# Side-chain swaps in a nanobody against RecO

The target is the DNA repair protein RecO from the Parcubacteria group, possibly a single domain of it: MLTIVLSRRDFREADQIISCYTKAKGKVELLARGVKKITSKNSAHLEPFSLVDIEIAPGKGIGHLTKVQPINYFSSIRNDLQKSLSAGYVVSLLDKILHVGEKDERIFELLFGWLEHLNFQFSIFNFQLLDGFIVKLLNCLGYDITQTGGLSLELKKDLELLKNSDWQVISECANQITGNDKLHQFIYNFLVERLERRVVDWVK

The starting binder is a 113-residue nanobody: DVQLQASGGGSVQAGGSLRLSCVASQNLDNRWAMGWYRQVPGSQRERVALIVLGITFYAGSVEGRFTISRDNAKNSIYLQMNNLKPEDSAVYYCRAFRRGDYWGQGTQVTVSS

Modelled complex:
């Protein structure tokens, strides 16, 4: 099944738990046996934000990862420090806030499309790409930030652009968003309020 | 593929007006960014105006003088250029992008002193 790796954590001496966002089943956690062994060939395919095709076998409590076929490592992202940190932030955030077993193909397509845009060789990274991801994610979660009461006209136009535009448009327009240097802070505060939990600010 | 046909260029005196038109070969909805770029020989192409989702963006040098508009029924965008200055002289290109990136043929604008 088509899958993006969200995170990995140690389990026993040689194993890991892999958190994944699958197109078919949403978020799942899988046991990956022996991936910490020096002879493991699957470990390199399970780096965060990798696109992979996986097979799952039933297990006690959680499924077992049986096959990993790499599709896209997103090497251009990994060769750029800021893009790599941002992709790592995004998949870590999704791992933190999404519930296991809740399927939403819109979230998969959002994450996949964002990673593809970032991986494009000539794309320029800016923090509005992260702001845009968060605005679109909130909308998938049922929180339309553009409907917030008391928005200035300029702020509402900027939020509408982030919510509804494709990534290339956001990239090219971001530095010319009219005059609202508080846009990021509004998005961050909205996210924190809706999640009712601490998240690290992606603009640091 | 999308084909873009630009027209409406010409020569005017400083202080004059022109209206550029760009017609797309197929229906592009408002999620497509469409706009105008200009190039003087020996310089890089610069963005003049852009429209996407009914939101407009202008270069600072043309703000208040130029107006971009979009007519989806005619698959067209327009650039109304008022109070033209000699520095507005350039070849003007229309562009459309979303899932692809398409450029029209240029139309020459020449503003005399």
């Amino acid at each position: 099944m088509l899958t993006i790796v969200l995170s990995r954590r140690d389990f026993r001496e040689a194993d890991q738990i892999i958190s994944c966002y699958t197109k078919a089943k949403g978020k799942v956690e899988l046991l990956a046996r022996g991936v910490k062994k020096i002879t493991s060939k699957n470990s390199a395919h399970l780096e965060p934000f990798s696109l992979v095709d996986i097979e799952i076998a039933p297990g006690k409590g959680i499924g077992h990862l049986t096959k990993v076929q790499p599709i896209n490592y997103f090497s251009s992202i990994r060769n750029d420090l800021q893009k790599s940190l941002s992709a790592g932030y995004v998949v870590s955030l999704l791992d933190k806030i999404l519930h296991v077993g809740e399927k939403d193909e819109r979230i998969f397509e959002l994450l996949f499309g964002w990673l593809e845009h970032l991986n494009f060789q000539f794309s320029i990274f800016n923090f509005q790409l992260l702001d845009g991801f968060i605005v679109k994610l909130l909308n998938c979660l049922g929180y339309d930030i553009t409907q917030t009461g008391g928005l200035s006209l300029e702020l509402k136009k900027d939020l509408e652009l982030l919510k509804n535009s494709d990534w290339q448009v956001i990239s090219e327009c971001a530095n010319q968003i009219t005059g609202n240097d508080k846009l990021h802070q509004f998005i961050y505060n909205f996210l924190v309020e809706r999640l009712e939990r601490r998240v690290v600010d992606w603009v640091k | 593929d999308v084909q873009l046909q630009a027209s409406g260029g010409g020569s005017v005196q400083a202080g004059g007006s022109l209206r550029l038109s760009c017609v797309a070969s197929q229906n592009l909805d408002n999620r497509w960014a469409m706009g105008w770029y200009r190039q003087v020989p020996g310089s890089q192409r610069e963005r003049v105006a852009l429209i996407v989702l009914g939101i407009t963006f202008y270069a600072g040098s043309v703000e208040g003088r130029f107006t971009i508009s979009r007519d989806n029924a005619k698959n067209s965008i327009y650039l109304q250029m008022n109070n033209l200055k000699p520095e507005d002289s350039a070849v003007y290109y229309c562009r459309a992008f979303r899932r692809g990136d398409y450029w029209g043929q240029g139309t020459q604008v020449t503003v005399s002193s």

The site of interest runs from target K157 to Q176. It is mostly helical, with S165 and D166 in a loop, and mixes charged, polar and nonpolar side chains.

All structures and binding effects here are predictions from computer models, not measurements. Numbering is sequential along each chain and follows no antibody scheme. Each mutant is made from, and compared with, the best design so far, called the working design. At first this is the starting nanobody, which has no reliable placement on the target.

## F57W and R95Y

Against the starting design, predicted binding is worse. Binder position 57, in the CDR2 loop, gains a larger ring, while position 95, in CDR3, trades a positive charge for a phenol. Neither design has a trustworthy pose, so contacts cannot explain the result. Both swaps are dropped.

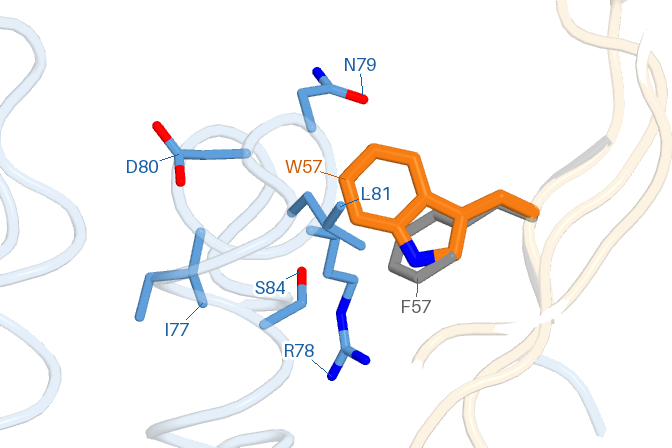
F57W near target I77, R78 and L81, with the old binder laid onto the new pose (old side chain gray, new one orange, target residues blue). Each close-up shows one of several predicted models, with close polar atoms joined by dashes; the text follows the consensus of the predictions, so the two can differ.

## I55N and F57H

If we introduce I55N and F57H, we can expect looser binding. Both make hydrophobic CDR2 residues more polar, which may remove surface useful for packing, but the placement remains too uncertain to tell. The starting design stays.

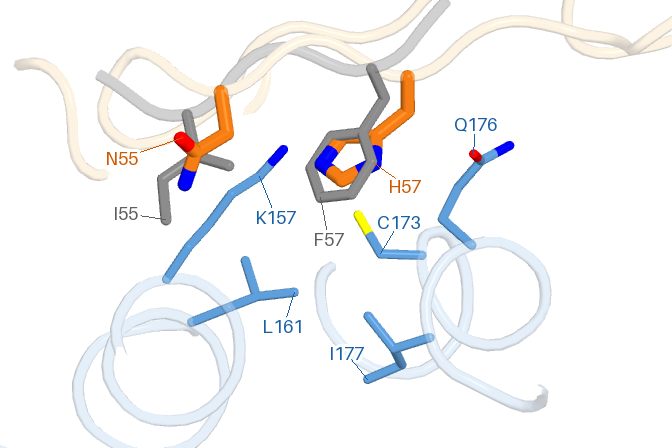
I55N and F57H, with target K157, L161, C173 and Q176.

## L50Q and F57V

With L50Q and F57V, predicted affinity worsens. In CDR2, an amide replaces a leucine and a small branched side chain replaces a ring. There is again no dependable pose to interpret, and neither swap is kept.

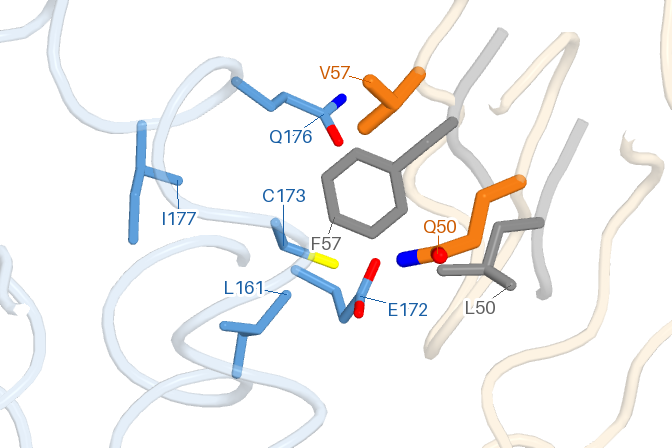
L50Q and F57V, with target L161, E172, C173 and Q176.

## T56I and F57Y

Compared with the start, this mutant is predicted to bind better. The nanobody now has a credible pose, in which its Y57 rests against target C173 and Q176. The neighbouring CDR2 residue, I56, makes no consistent contact with RecO.

Tyrosine keeps the flat ring and adds a hydroxyl, which plausibly suits a patch shared by a cysteine and a polar glutamine. However, I56 could help by shaping the loop, so the credit belongs to the pair. Both enter the working design.

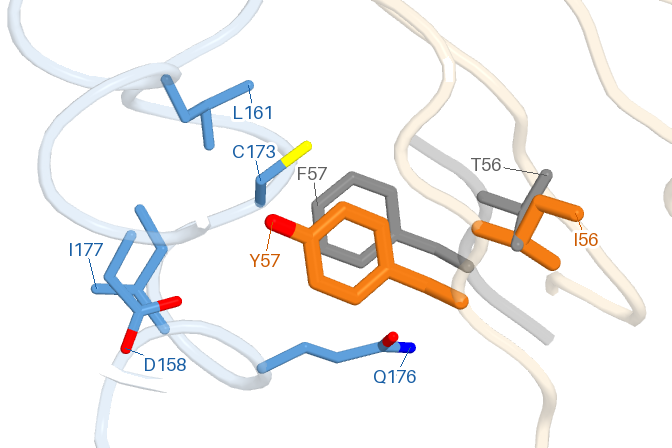
T56I and F57Y, with target L161, C173, Q176 and I177.

## R31K and R98N

Introducing R31K and R98N gives tighter modelled binding. In CDR1, R31 has no lasting contact, and K31 only brushes target N164. In CDR3, R98 lies against target D166 and forms a salt bridge with it, whereas N98 just grazes D166 and Q168.

The contacts do not readily explain the gain. An exposed salt bridge can be worth little, because both charges are already well served by water, and that may apply here. Both swaps carry forward.

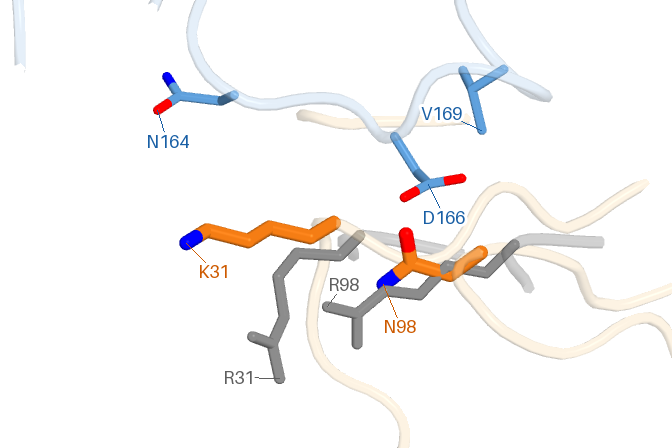
R31K and R98N, with target N164, D166 and V169.

## F97T

With F97T, predicted affinity falls sharply. The binder's F97, in CDR3, lies across target Q168, V169 and E172, and with threonine there the nanobody can no longer be placed reliably. A short, polar side chain probably cannot cover the valine and the carbon stems of its neighbours. F97 stays.

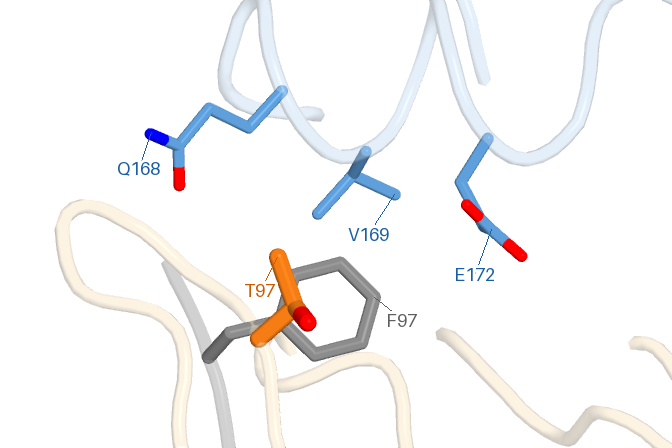
F97T, with target Q168, V169 and E172.

## L50F and I55L

Relative to the working design, computed binding is worse. Binder L50 only skims target C173, while F50 presses against C173, Q176 and I177. Binder L55 keeps isoleucine's contacts with target K157 and L161 and adds I177.

Elsewhere, binder R47 gains a salt bridge to target E172, and binder V52 and L53 reach L161. However, L53 leaves target N164 and Y57 leaves C173. The new side chains may nudge CDR2 out of a better fit, a reminder that added contacts need not improve a design. Neither swap is kept.

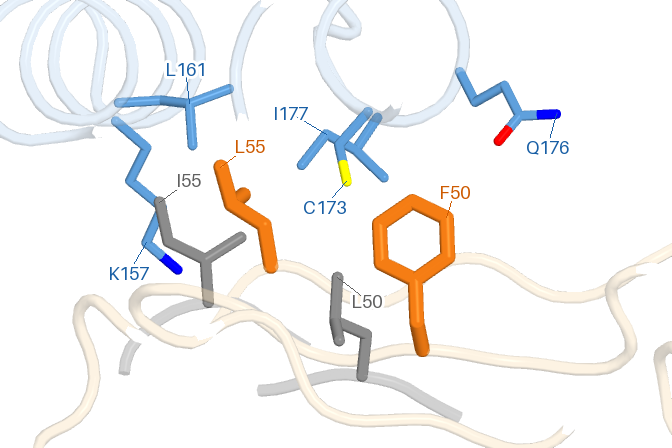
L50F and I55L, with target K157, L161, C173, Q176 and I177.

## F97L

If we introduce F97L, we can expect much tighter binding. Leucine touches the same target residues as phenylalanine: Q168, V169 and E172. The differences appear around it. In the binder's framework, Y37 gains a hydrogen bond and R47 a salt bridge, both to target E172. The backbone of binder N98 gains a hydrogen bond to target Q168, while binder D101 loses its own.

A reasonable inference is that leucine preserves the hydrophobic cover while letting nearby polar groups settle closer. F97L joins the working design.

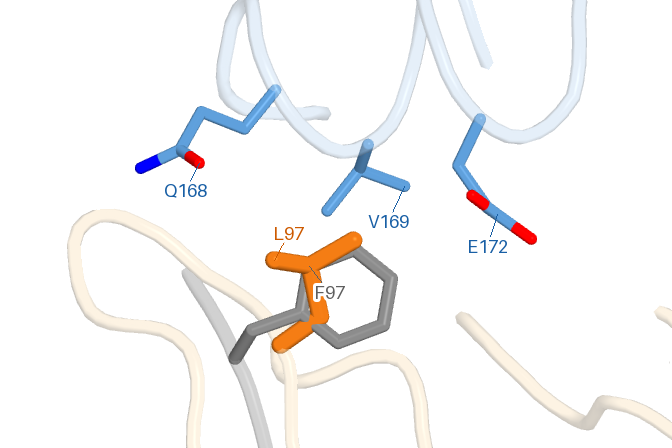
F97L, with target Q168, V169 and E172.

## L53I and R95S

With this pair, predicted affinity drops steeply. In the working design, L53 of CDR2 sits against target L161 and N164, and binder R95 forms a salt bridge with E172. The mutant adopts a different pose, with I53 on target Q69 and S95 lacking a stable partner. Losing the charge pair may release the original pose, although the altered branching at 53 could also matter. Both swaps are discarded.

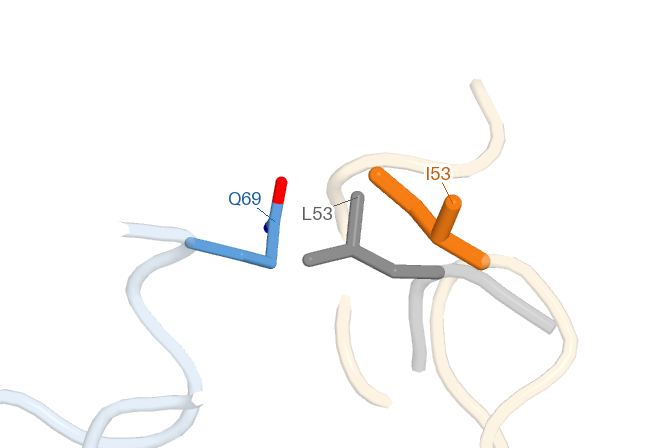
L53I near target Q69, with the old binder laid onto the new pose.

## L50F and N98L

Against the working design, modelled binding is far worse. Beforehand, binder L50 lightly touches target E172 and C173, and the N98 backbone bonds to target Q168. Afterwards, no pose is dependable. Extra bulk at 50 or a nonpolar side chain at 98 might disturb the fit, but this mutant cannot separate them. The working design is unchanged.

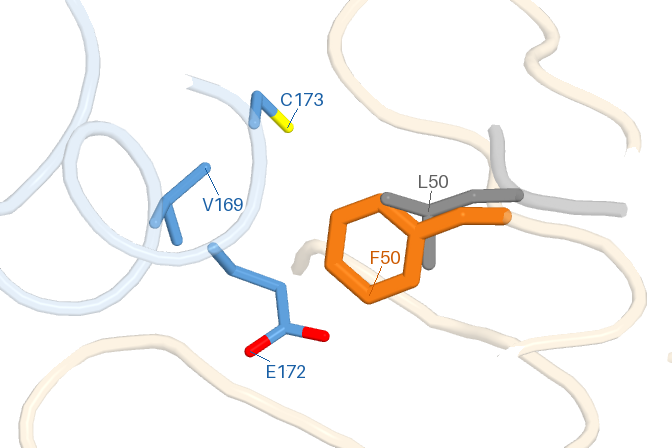
L50F, with target V169, E172 and C173.

## Y57H and N98H

Introducing these two histidines gives much looser predicted binding. The swaps alter binder Y57, which lies on target C173 and Q176, and binder N98, whose backbone holds Q168. Histidine offers a smaller ring than tyrosine and more bulk than asparagine, but the mutant's placement is too uncertain to show what either does. Neither is retained.

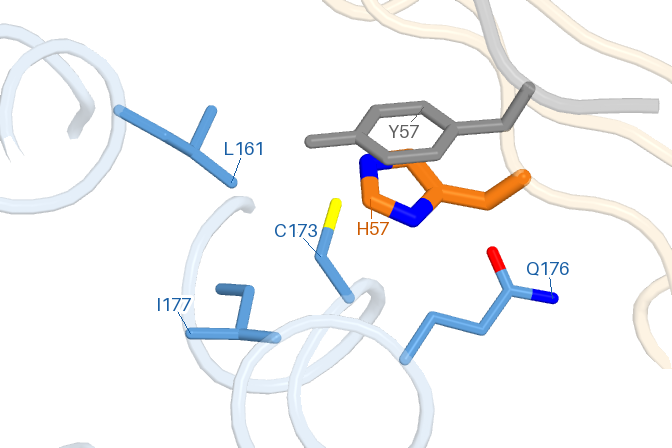
Y57H, with target L161, C173, Q176 and I177.

## Y57N

With Y57N alone, computed affinity worsens greatly. The ring that covers target C173 and Q176 is gone, and no convincing pose remains. Asparagine can still form hydrogen bonds, so the result suggests that polarity cannot substitute for tyrosine's broad face and reach. Y57 stays.

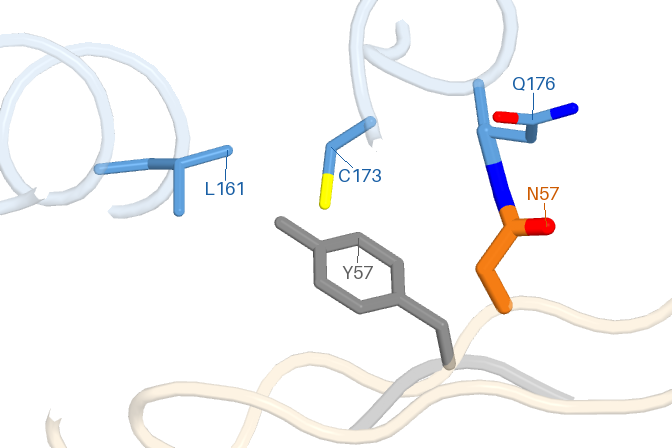
Y57N, with target L161, C173 and Q176.

## L53F and R95H

Compared with the working design, predicted binding is far worse. A bulky ring replaces the leucine on target L161 and N164, and a shorter, mostly neutral histidine replaces the arginine paired with target E172. Crowding and loss of charge are both plausible causes, but there is no reliable pose to check them against. Both swaps are dropped.

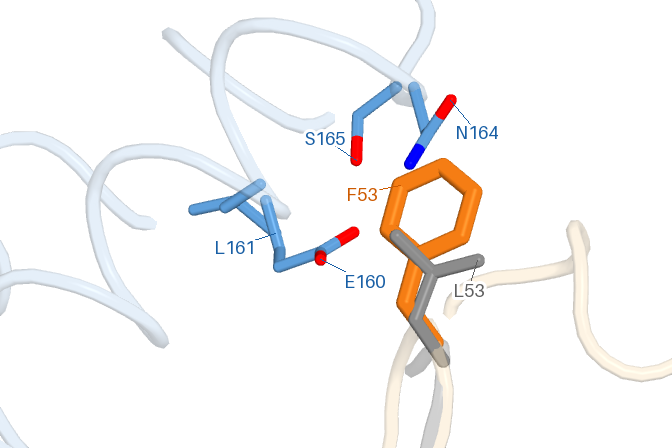
L53F, with the mutant laid onto the earlier design's pose beside target E160, L161, N164 and S165.

## Y57N and G100L

If we introduce Y57N and G100L, we can expect much looser binding. Binder N57 still meets target Q176 but loses C173. In CDR3, G100 brushes target Q168, whereas L100 finds no steady partner. Binder N98 and R99 both lose their backbone hydrogen bonds to Q168. R99 instead rests on target D166 and bonds to it through its backbone, and binder I55 gains contact with L161.

Glycine may permit a loop shape that leucine cannot, but Y57N is already very costly alone, so the effect of G100L is unresolved. Neither is kept.

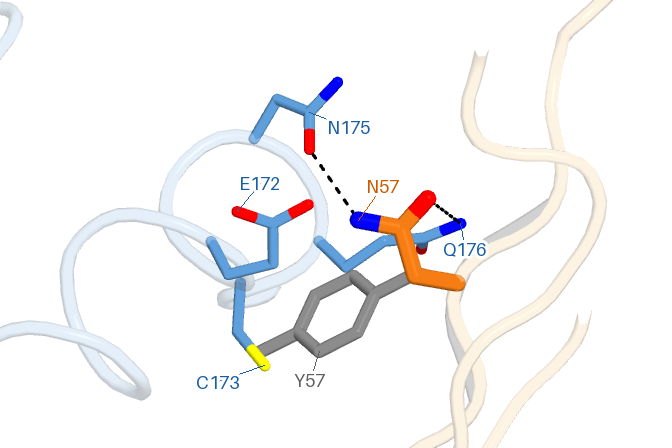
Y57N, with the old binder laid onto the new pose beside target E172, C173, N175 and Q176.

## N98H

With N98H alone, predicted affinity declines sharply. Binder H98 leans on target D166 and hydrogen-bonds to it, but the backbone bonds from binder positions 98 and 99 to target Q168 disappear. The new partner seems to draw CDR3 away from a more valuable arrangement. A side chain can thus matter even where the contact runs through the backbone. N98 stays.

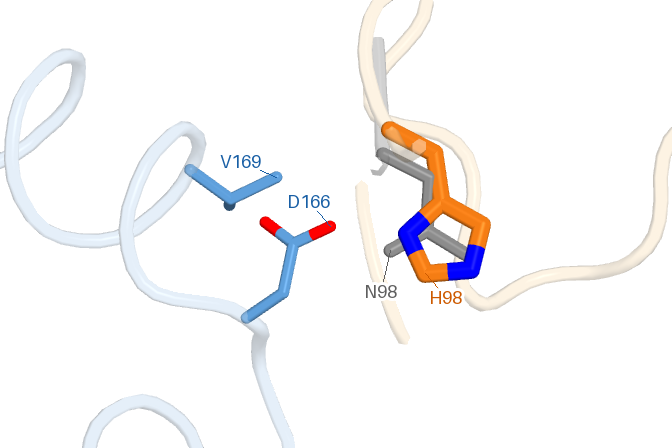
N98H, with target D166 and V169.

## L97V

Against the working design, computed binding is far worse. Binder L97 spans target Q168, V169 and E172, while valine reaches only Q168. The backbone bonds from binder N98 and R99 to Q168 are lost too. Valine is hydrophobic but, like threonine, short and branched next to the backbone, so reach and shape appear to matter here. The swap is dropped.

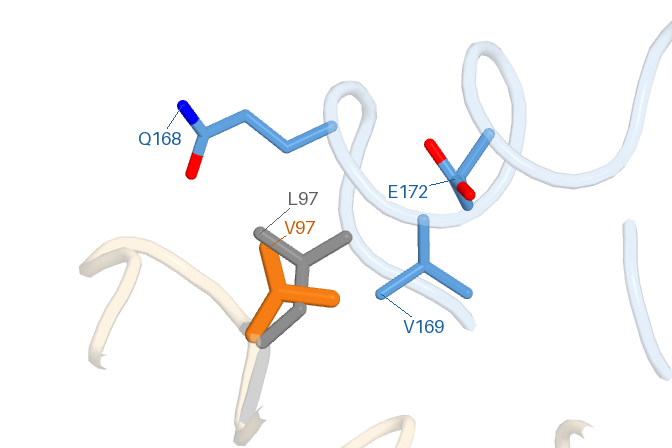
L97V, with target Q168, V169 and E172.

## The final design: R31K, T56I, F57Y, F97L and R98N

The best design overall has a confidently modelled interface and is predicted to bind far better than the start. Its sequence is: DVQLQASGGGSVQAGGSLRLSCVASQNLDNKWAMGWYRQVPGSQRERVALIVLGIIYYAGSVEGRFTISRDNAKNSIYLQMNNLKPEDSAVYYCRALNRGDYWGQGTQVTVSS

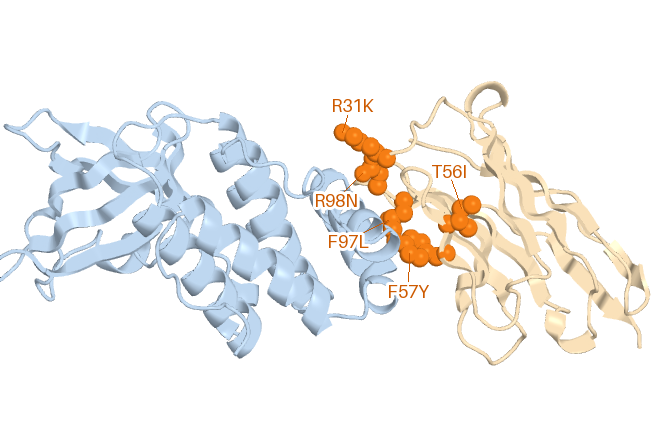
The final complex, with the target pale blue, the binder pale orange and the side chains that differ from the start as orange spheres.

## What this target wants from a binder

The predictions favor a hydrophobic centre with well-placed polar partners. Binder A33, V52 and L97 cover target V169, while binder V52, L53 and I55 extend the packing across target L161, N164 and K157. Position 97 gives the clearest lesson: leucine does much better than the larger phenylalanine, and short, branched valine and threonine do poorly.

Target E172 is met by binder Y37, R47 and R95, which argues for keeping a hydrogen-bond donor and positive charges there, although none of these positions is changed alone. Target Q168 is held by the backbone of binder N98 and R99, an arrangement seen with asparagine at 98 and glycine at 100. Against target C173 and Q176, the favored designs carry tyrosine at binder position 57.

The models advise against shortening residue 97, removing the ring at 57, or trading the Q168 bonds for contacts with D166. Phenylalanine at 50 or 53 and replacements for R95 also deserve caution, though that evidence comes only from paired swaps.